User: The target is a Myb-like domain-containing protein from Pentapetalae: MTKVWFSTYPAIPQLRRKKLPWTREEEEKLKEGFQMYSSLNEKSIPWKNILDYGESVFQKGRTPMDLKDKWRNICKGSLKL

The starting antibody Fv is: VH: QVQLVQSGAEVKKPGSSVKVSCKASGGTSSNYTISWVRQAPGQGLEWMGWININNGITNYAQKFQGRVIITADESSNTAYMELNSLKSEDTAVYYCAKLSGIEDEGDSDAGVIIFDIWGQGTMVTVSS VL: DIVLTQTPLSLPVSLGDQASISCRSSQSLVDSNGLTFLHWYLQKPGQSPKLLIYKGSDRFSGVPDRFSGSGSGTDFTLKISRVEAEDLGVYFCSQARNIRTFTFGAGTKLELK

Modelled complex:
Amino acid sequence: MTKVWFSTYPAIPQLRRKKLPWTREEEEKLKEGFQMYSSLNEKSIPWKNILDYGESVFQKGRTPMDLKDKWRNICKGSLKL
Amino acid sequence: QVQLVQSGAEVKKPGSSVKVSCKASGGTSSNYTISWVRQAPGQGLEWMGWININNGITNYAQKFQGRVIITADESSNTAYMELNSLKSEDTAVYYCAKLSGIEDEGDSDAGVIIFDIWGQGTMVTVSS
Amino acid sequence: DIVLTQTPLSLPVSLGDQASISCRSSQSLVDSNGLTFLHWYLQKPGQSPKLLIYKGSDRFSGVPDRFSGSGSGTDFTLKISRVEAEDLGVYFCSQARNIRTFTFGAGTKLELK
């Protein structure tokens, strides 16, 4: 009796899109997009526009929140001199 | 209320260069992104590039890469467009225009980009 | 590169006529969230262009309600319900899909017959 087909595992564990580590290229594109877009709006950063701007570089599945969180972390690193 | 005021008309010979100025005044902010757009007589609008006056970042249309130099003087809120190696087909009215974002209703993470304020235009005539 | 094709290039009208101007894009200008990156400008004789319609259908401040924009994807239309003398000039559609590149249509001249 083989256990390869046990029904206790027919539902693949929810394969949430695993968030990959940020590449250097992604970080550079985020910085570029921030510099280009941050001056256009007085109140807010258009993270959706930045994500779209870097579509060819950002890994598939990145969200506006991912960009915002990454940017916040970059800024925290700068303050911990 | 922001206004864009450009330098006066110019007559140039082929092979020379022209530098047009665009002064932003009347606003409460100095953080402006100024675009340059030209219009040959009887023709449409052609985007050339932009500069952010505050941080000096530029972006050029591919057609003008290597011929146009866009600069700014933050202290005077003035942008400049220099076009080199002029030809008769460069005869046009040159506009500066302010780039601005309009946030999407109910979503501050998204918006569109428009040219909301335009200068009066500067006629540049290239003739021998 | 996104190409905008306007038709007609010349639109002769009488005052009081309805006018309709088309702009076709080589690529979709509507994103997955329904945000539209197609805008309309009016250049009156001897003047600089001025924003008229943004996001395909939204009138900019001070624009009369006789102007309406519509369309989706690659096909957009500007309508003037009753042409007035102040409406004469050249109409340009414009795309600003992102901040890197901006494109204009060739223009439609609205002029008296």

Expert: Every structure and outcome here comes from computation rather than measurement.

User: I number each chain sequentially, marking antibody residues H: or L: and leaving target residues bare. H:L99 grazes L40, and H:G101 grazes L40 and N41. Does H:L99I+H:G101V do anything to binding at all?

Expert: Not really, it's predicted to be neutral. Both new side chains rest against L40, but the extra hydrophobic contact brings no evident gain. The starting design remains the running best.

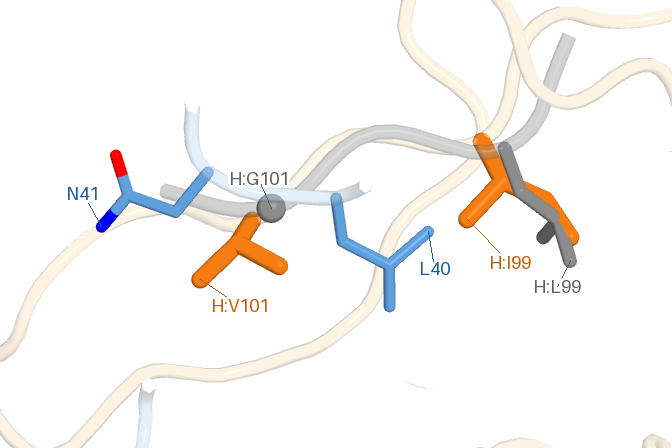
H:L99I+H:G101V beside L40 and N41, with old side chains gray, new ones orange and target residues blue. The close-ups each come from a single predicted structure, whose polar contacts are dashed; only those that persist from model to model count as bonds in the text.

User: H:T33 hydrogen-bonds to S39, and L:N33 just reaches K48. Relative to the running best, is H:T33I+L:N33D a tighter or a looser binder?

Expert: Tighter, by prediction, and it becomes the running best. H:I33 lies against S39 and L40. L:D33 and L:D31 both form salt bridges with K48, while H:D107 loses its own. Covering the leucine and pairing with the lysine could each help, but their effects aren't separated.

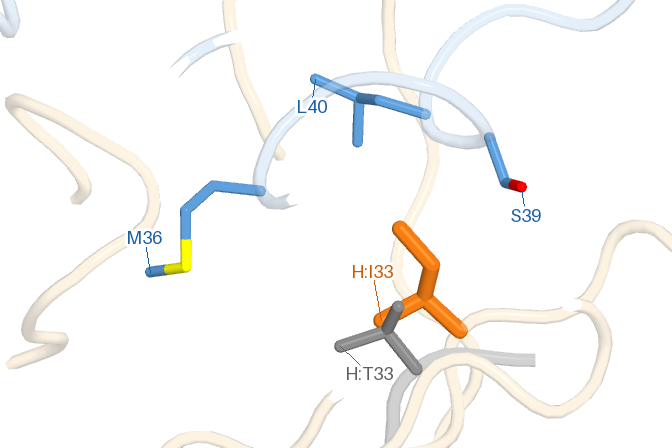
H:T33I with M36, S39 and L40.

User: H:N54 has no stable contact, while L:R100 forms a salt bridge with E32 and both hydrogen-bonds to and leans on Y53. What verdict would you give H:N54G+L:R100L?

Expert: Very unfavourable; predicted binding drops sharply. The complex can't be modelled reliably, so new contacts are unknown. Leucine lacks arginine's charge and hydrogen-bonding groups, a plausible cause, though the glycine may also loosen its loop.

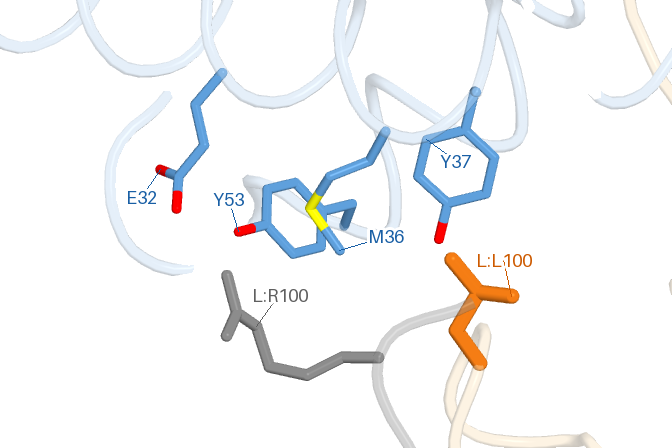
L:R100L with E32, M36, Y37 and Y53.

User: H:E103 hydrogen-bonds to S44, and H:A110 sits against K48. Does H:E103S+H:A110L change binding?

Expert: Yes, it's predicted to weaken it greatly. H:S103 holds no lasting contact, and H:L110 only brushes N41, P46 and N49. The heavy chain's third binding loop seems to give up a hydrogen bond and a close fit for little in return.

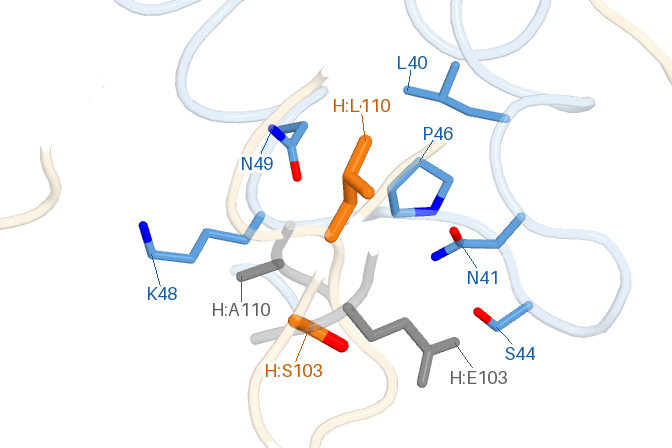
H:E103S+H:A110L with N41, S44, P46, K48 and N49.

User: H:S100 skims L40, and L:R100 holds E32 and Y53. Is H:S100A+L:R100I tighter or looser than the running best?

Expert: Much looser in the prediction, with no dependable binding geometry. Isoleucine can't reproduce the arginine's polar bonds, which may explain the loss, although the alanine could contribute.

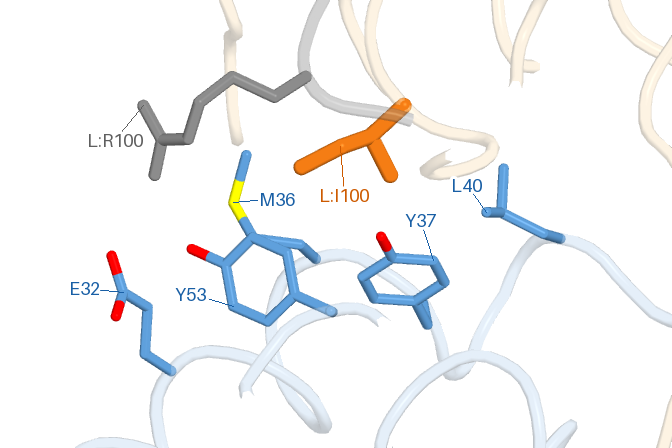
L:R100I with E32, M36, Y37, L40 and Y53.

User: H:I57 rests on Q35, and H:I113 on L40. What's your verdict on H:I57T+H:I113V?

Expert: Strongly unfavourable; modelled binding falls a long way. H:V113 still meets L40, but H:T57 hardly reaches Q35 and M36. Elsewhere, L:R100 loses its E32 salt bridge, shifts its hydrogen bond to the Y53 backbone and lies near the like-charged K29. The smaller side chains may let the interface settle less favourably.

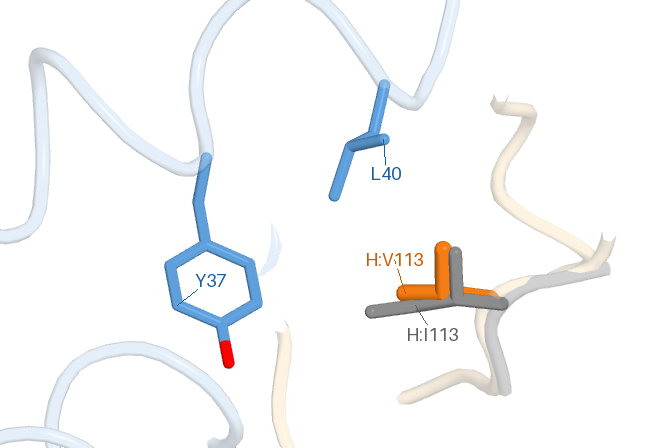
H:I113V with Y37 and L40.

User: With H:I113 against L40 and L:R100 bonded to E32 and Y53, does H:I113T+L:R100I affect binding?

Expert: Yes, computed binding is far weaker. H:T113 keeps contact with L40, and L:I100 nestles against M36, Y37 and Y53. However, the arginine's polar bonds are gone, and L:I99 loses its M36 contact and its backbone hydrogen bond to Y37. Hydrophobic contact seems a poor replacement for L:R100, though each mutant replacing it carries another substitution.

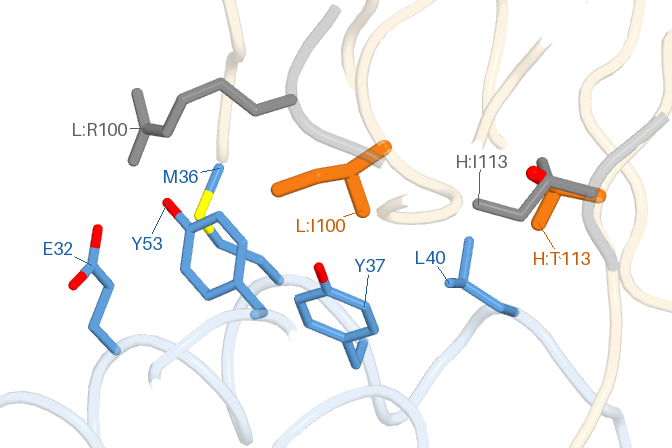
H:I113T+L:R100I with E32, M36, Y37, L40 and Y53.

User: H:S100 lightly touches L40, while L:D31 pairs with K48 but sits near the acidic D52. Is H:S100R+L:D31G a tighter or a looser binder?

Expert: Looser, as modelled. H:R100 still only skims L40, and L:G31 makes no consistent contact. Losing the salt bridge may outweigh any relief from repulsion by D52, or the bulky arginine may fit poorly.

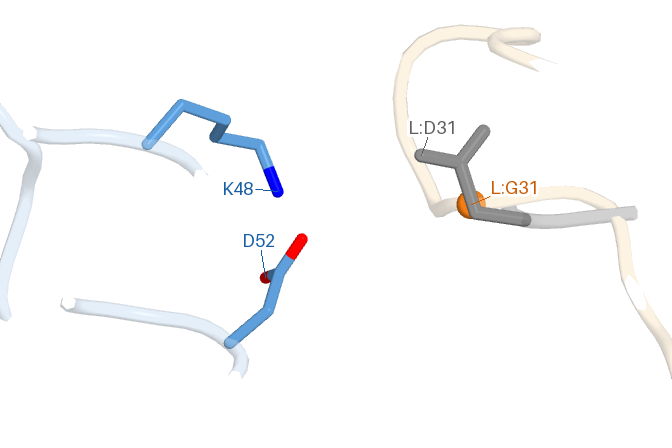
L:D31G with K48 and D52.

User: H:I33 covers S39 and L40, with H:S100 at the edge of L40. How would you judge H:I33T+H:S100T?

Expert: Unfavourable; predicted binding goes down. H:T33 recovers the S39 hydrogen bond but gives up the packing, and H:T100 remains marginal. This suggests that covering L40 is worth more than that bond, although the reversion isn't tested alone.

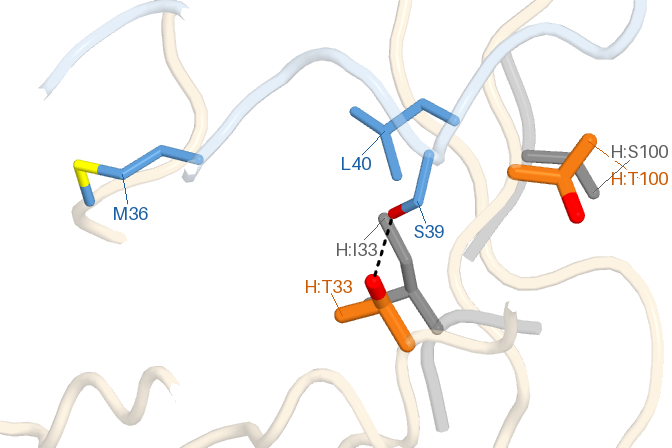
H:I33T+H:S100T with M36, S39 and L40.

User: L:F37 brushes N49. L:I99 lies against M36 and Y37, and its backbone hydrogen-bonds to Y37. Does L:F37P+L:I99V do anything to binding?

Expert: Yes, it's expected to weaken it severely. No trustworthy complex emerges, so contacts can't explain the result. Proline might distort the backbone, and the shorter valine might fill the space by M36 and Y37 less well.

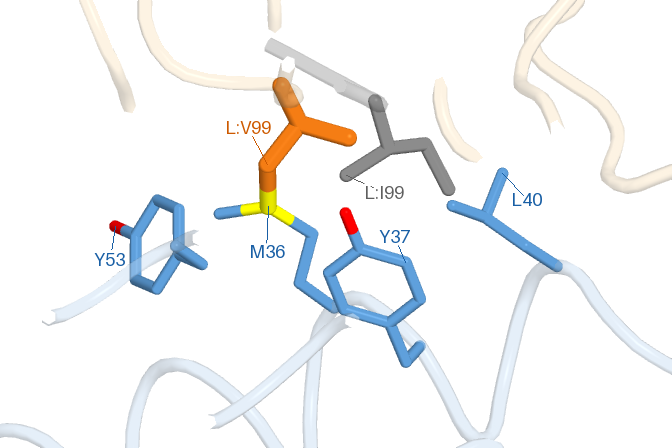
L:I99V with M36, Y37, L40 and Y53.

User: H:N52 hydrogen-bonds to S39. H:D109 leans on W47 and bonds backbone to backbone with W47 and K48. Is H:N52K+H:D109S tighter or looser than the running best?

Expert: Tighter in the model, so this mutant becomes the running best. H:K52 hydrogen-bonds to the backbones of Q35, M36 and S38, and to the S38 side chain. H:S109 preserves the backbone pairing. Lysine plausibly suits the exposed carbonyl oxygens where the target helix ends, though the serine may share the credit.

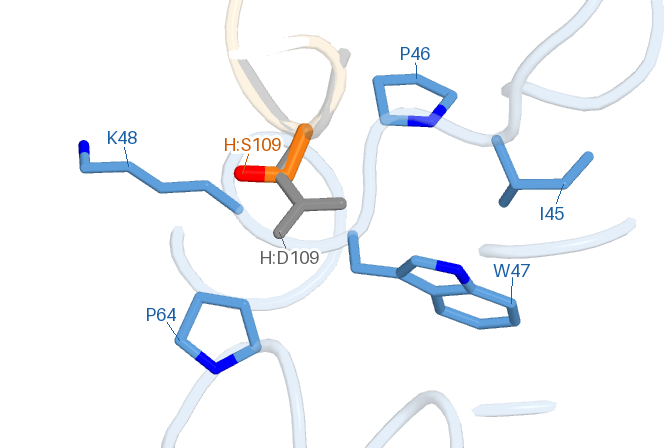
H:D109S with I45, P46, W47, K48 and P64.

User: H:S109 now pairs with the backbone of W47 and K48, and L:D33 forms a salt bridge with K48. What verdict does H:S109N+L:D33E get?

Expert: Neutral; predicted binding is flat, and the running best stands. H:N109 retains the backbone bonds and adds packing with W47 and P64, while L:E33 scarcely contacts K48. Either the gain offsets the loss or neither matters much.

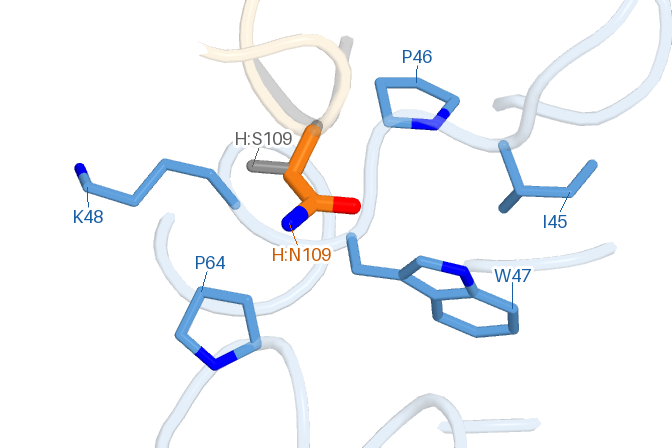
H:S109N with I45, P46, W47, K48 and P64.

User: H:I57 sits on Q35, and L:D33 pairs with K48. Does H:I57N+L:D33I alter binding at all?

Expert: Not really, it's computed as neutral and isn't kept. H:N57 has no persistent contact, and L:I33 packs against K48 in place of the salt bridge. Both original contacts appear replaceable, perhaps partly because lysine's long hydrocarbon stem also accepts a nonpolar partner.

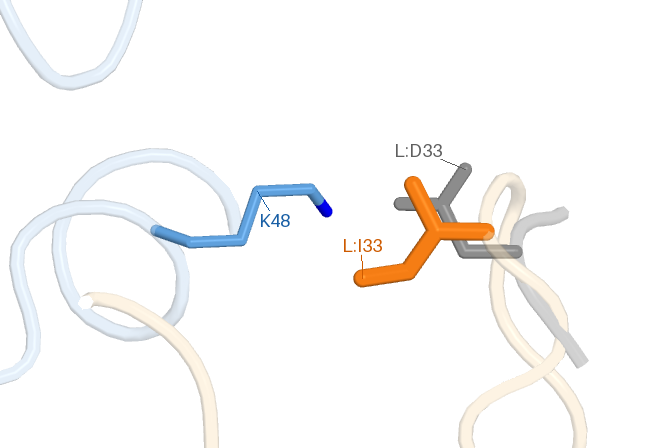
L:D33I with K48.

User: H:G101 makes a backbone-to-backbone hydrogen bond with L40, and H:A110 rests on K48. Is H:G101F+H:A110W a tighter or a looser binder?

Expert: Tighter, by prediction, making it the running best. H:F101 spreads over L40, N41, P46 and N49, and H:W110 over K48, N49 and D52. Nearby hydrogen bonds rearrange: H:E103 switches from S44 to N41, and the H:S109 backbone pairs with K48 and N49. The broad aromatic rings probably cover surface that the small residues leave open, though their separate contributions are unknown.

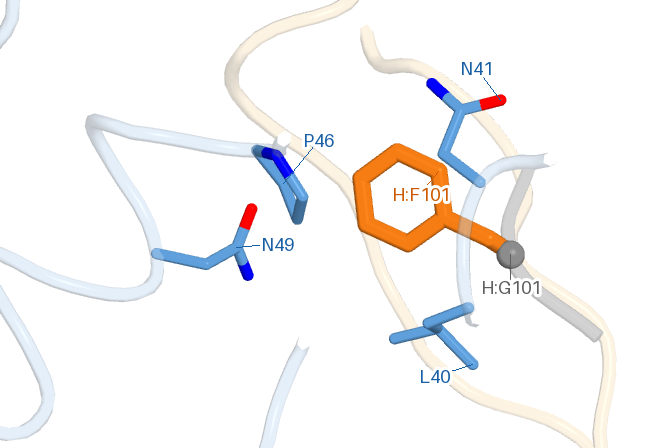
H:G101F with L40, N41, P46 and N49.

User: H:S29 just reaches E42, and H:S109 bonds through its backbone to K48 and N49. What's the verdict on H:S29N+H:S109K?

Expert: Neutral; modelled binding holds level, and the running best is unchanged. H:N29 gains a hydrogen bond to E42, and H:K109 reaches P64 while keeping the backbone bonds. The new hydrogen bond may merely replace one to water, and position H:109 seems to work mainly through its backbone.

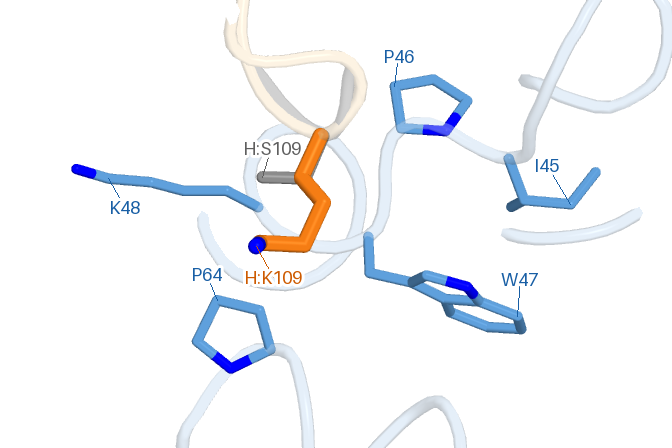
H:S109K with I45, P46, W47, K48 and P64.

User: Which design is best overall?

Expert: The one carrying H:T33I+H:N52K+H:G101F+H:D109S+H:A110W+L:N33D. It is predicted to bind far better than the start, with a confidently modelled interface. Its sequence is: VH: QVQLVQSGAEVKKPGSSVKVSCKASGGTSSNYIISWVRQAPGQGLEWMGWIKINNGITNYAQKFQGRVIITADESSNTAYMELNSLKSEDTAVYYCAKLSFIEDEGDSSWGVIIFDIWGQGTMVTVSS VL: DIVLTQTPLSLPVSLGDQASISCRSSQSLVDSDGLTFLHWYLQKPGQSPKLLIYKGSDRFSGVPDRFSGSGSGTDFTLKISRVEAEDLGVYFCSQARNIRTFTFGAGTKLELK

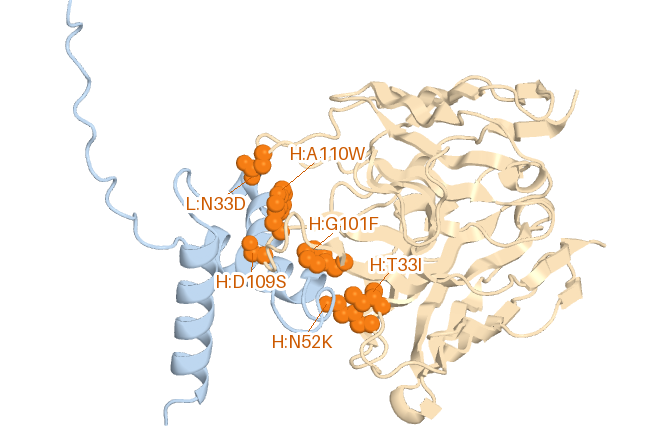
The whole final complex, with the target pale blue, the binder pale orange and side chains that differ from the start as orange spheres.

User: What does this target want from a binder?

Expert: The predictions favour hydrophobic cover over M36, Y37 and L40, supplied by H:W50 and the isoleucines H:I33, H:I113 and L:I99. They also favour aromatic rings at H:101 and H:110, around N49, and a lysine at H:52 donating hydrogen bonds to the helix end. Substitutions come in pairs throughout, so individual preferences are inferences.

Complementary charges surround that core: L:R100 meets E32 and also bonds to Y53, L:R97 meets D52, and L:D33 meets K48, though that last pairing looks replaceable. Position H:109 keeps its backbone bonds with every side chain tried.

The predictions argue against an aliphatic residue in place of L:R100. They also disfavour the pairs that shorten H:I33, H:I113, L:I99 or H:E103, or that put glycine or proline into the binding loops. Extra contact alone, whether with L40, E42 or P64, doesn't guarantee better predicted binding.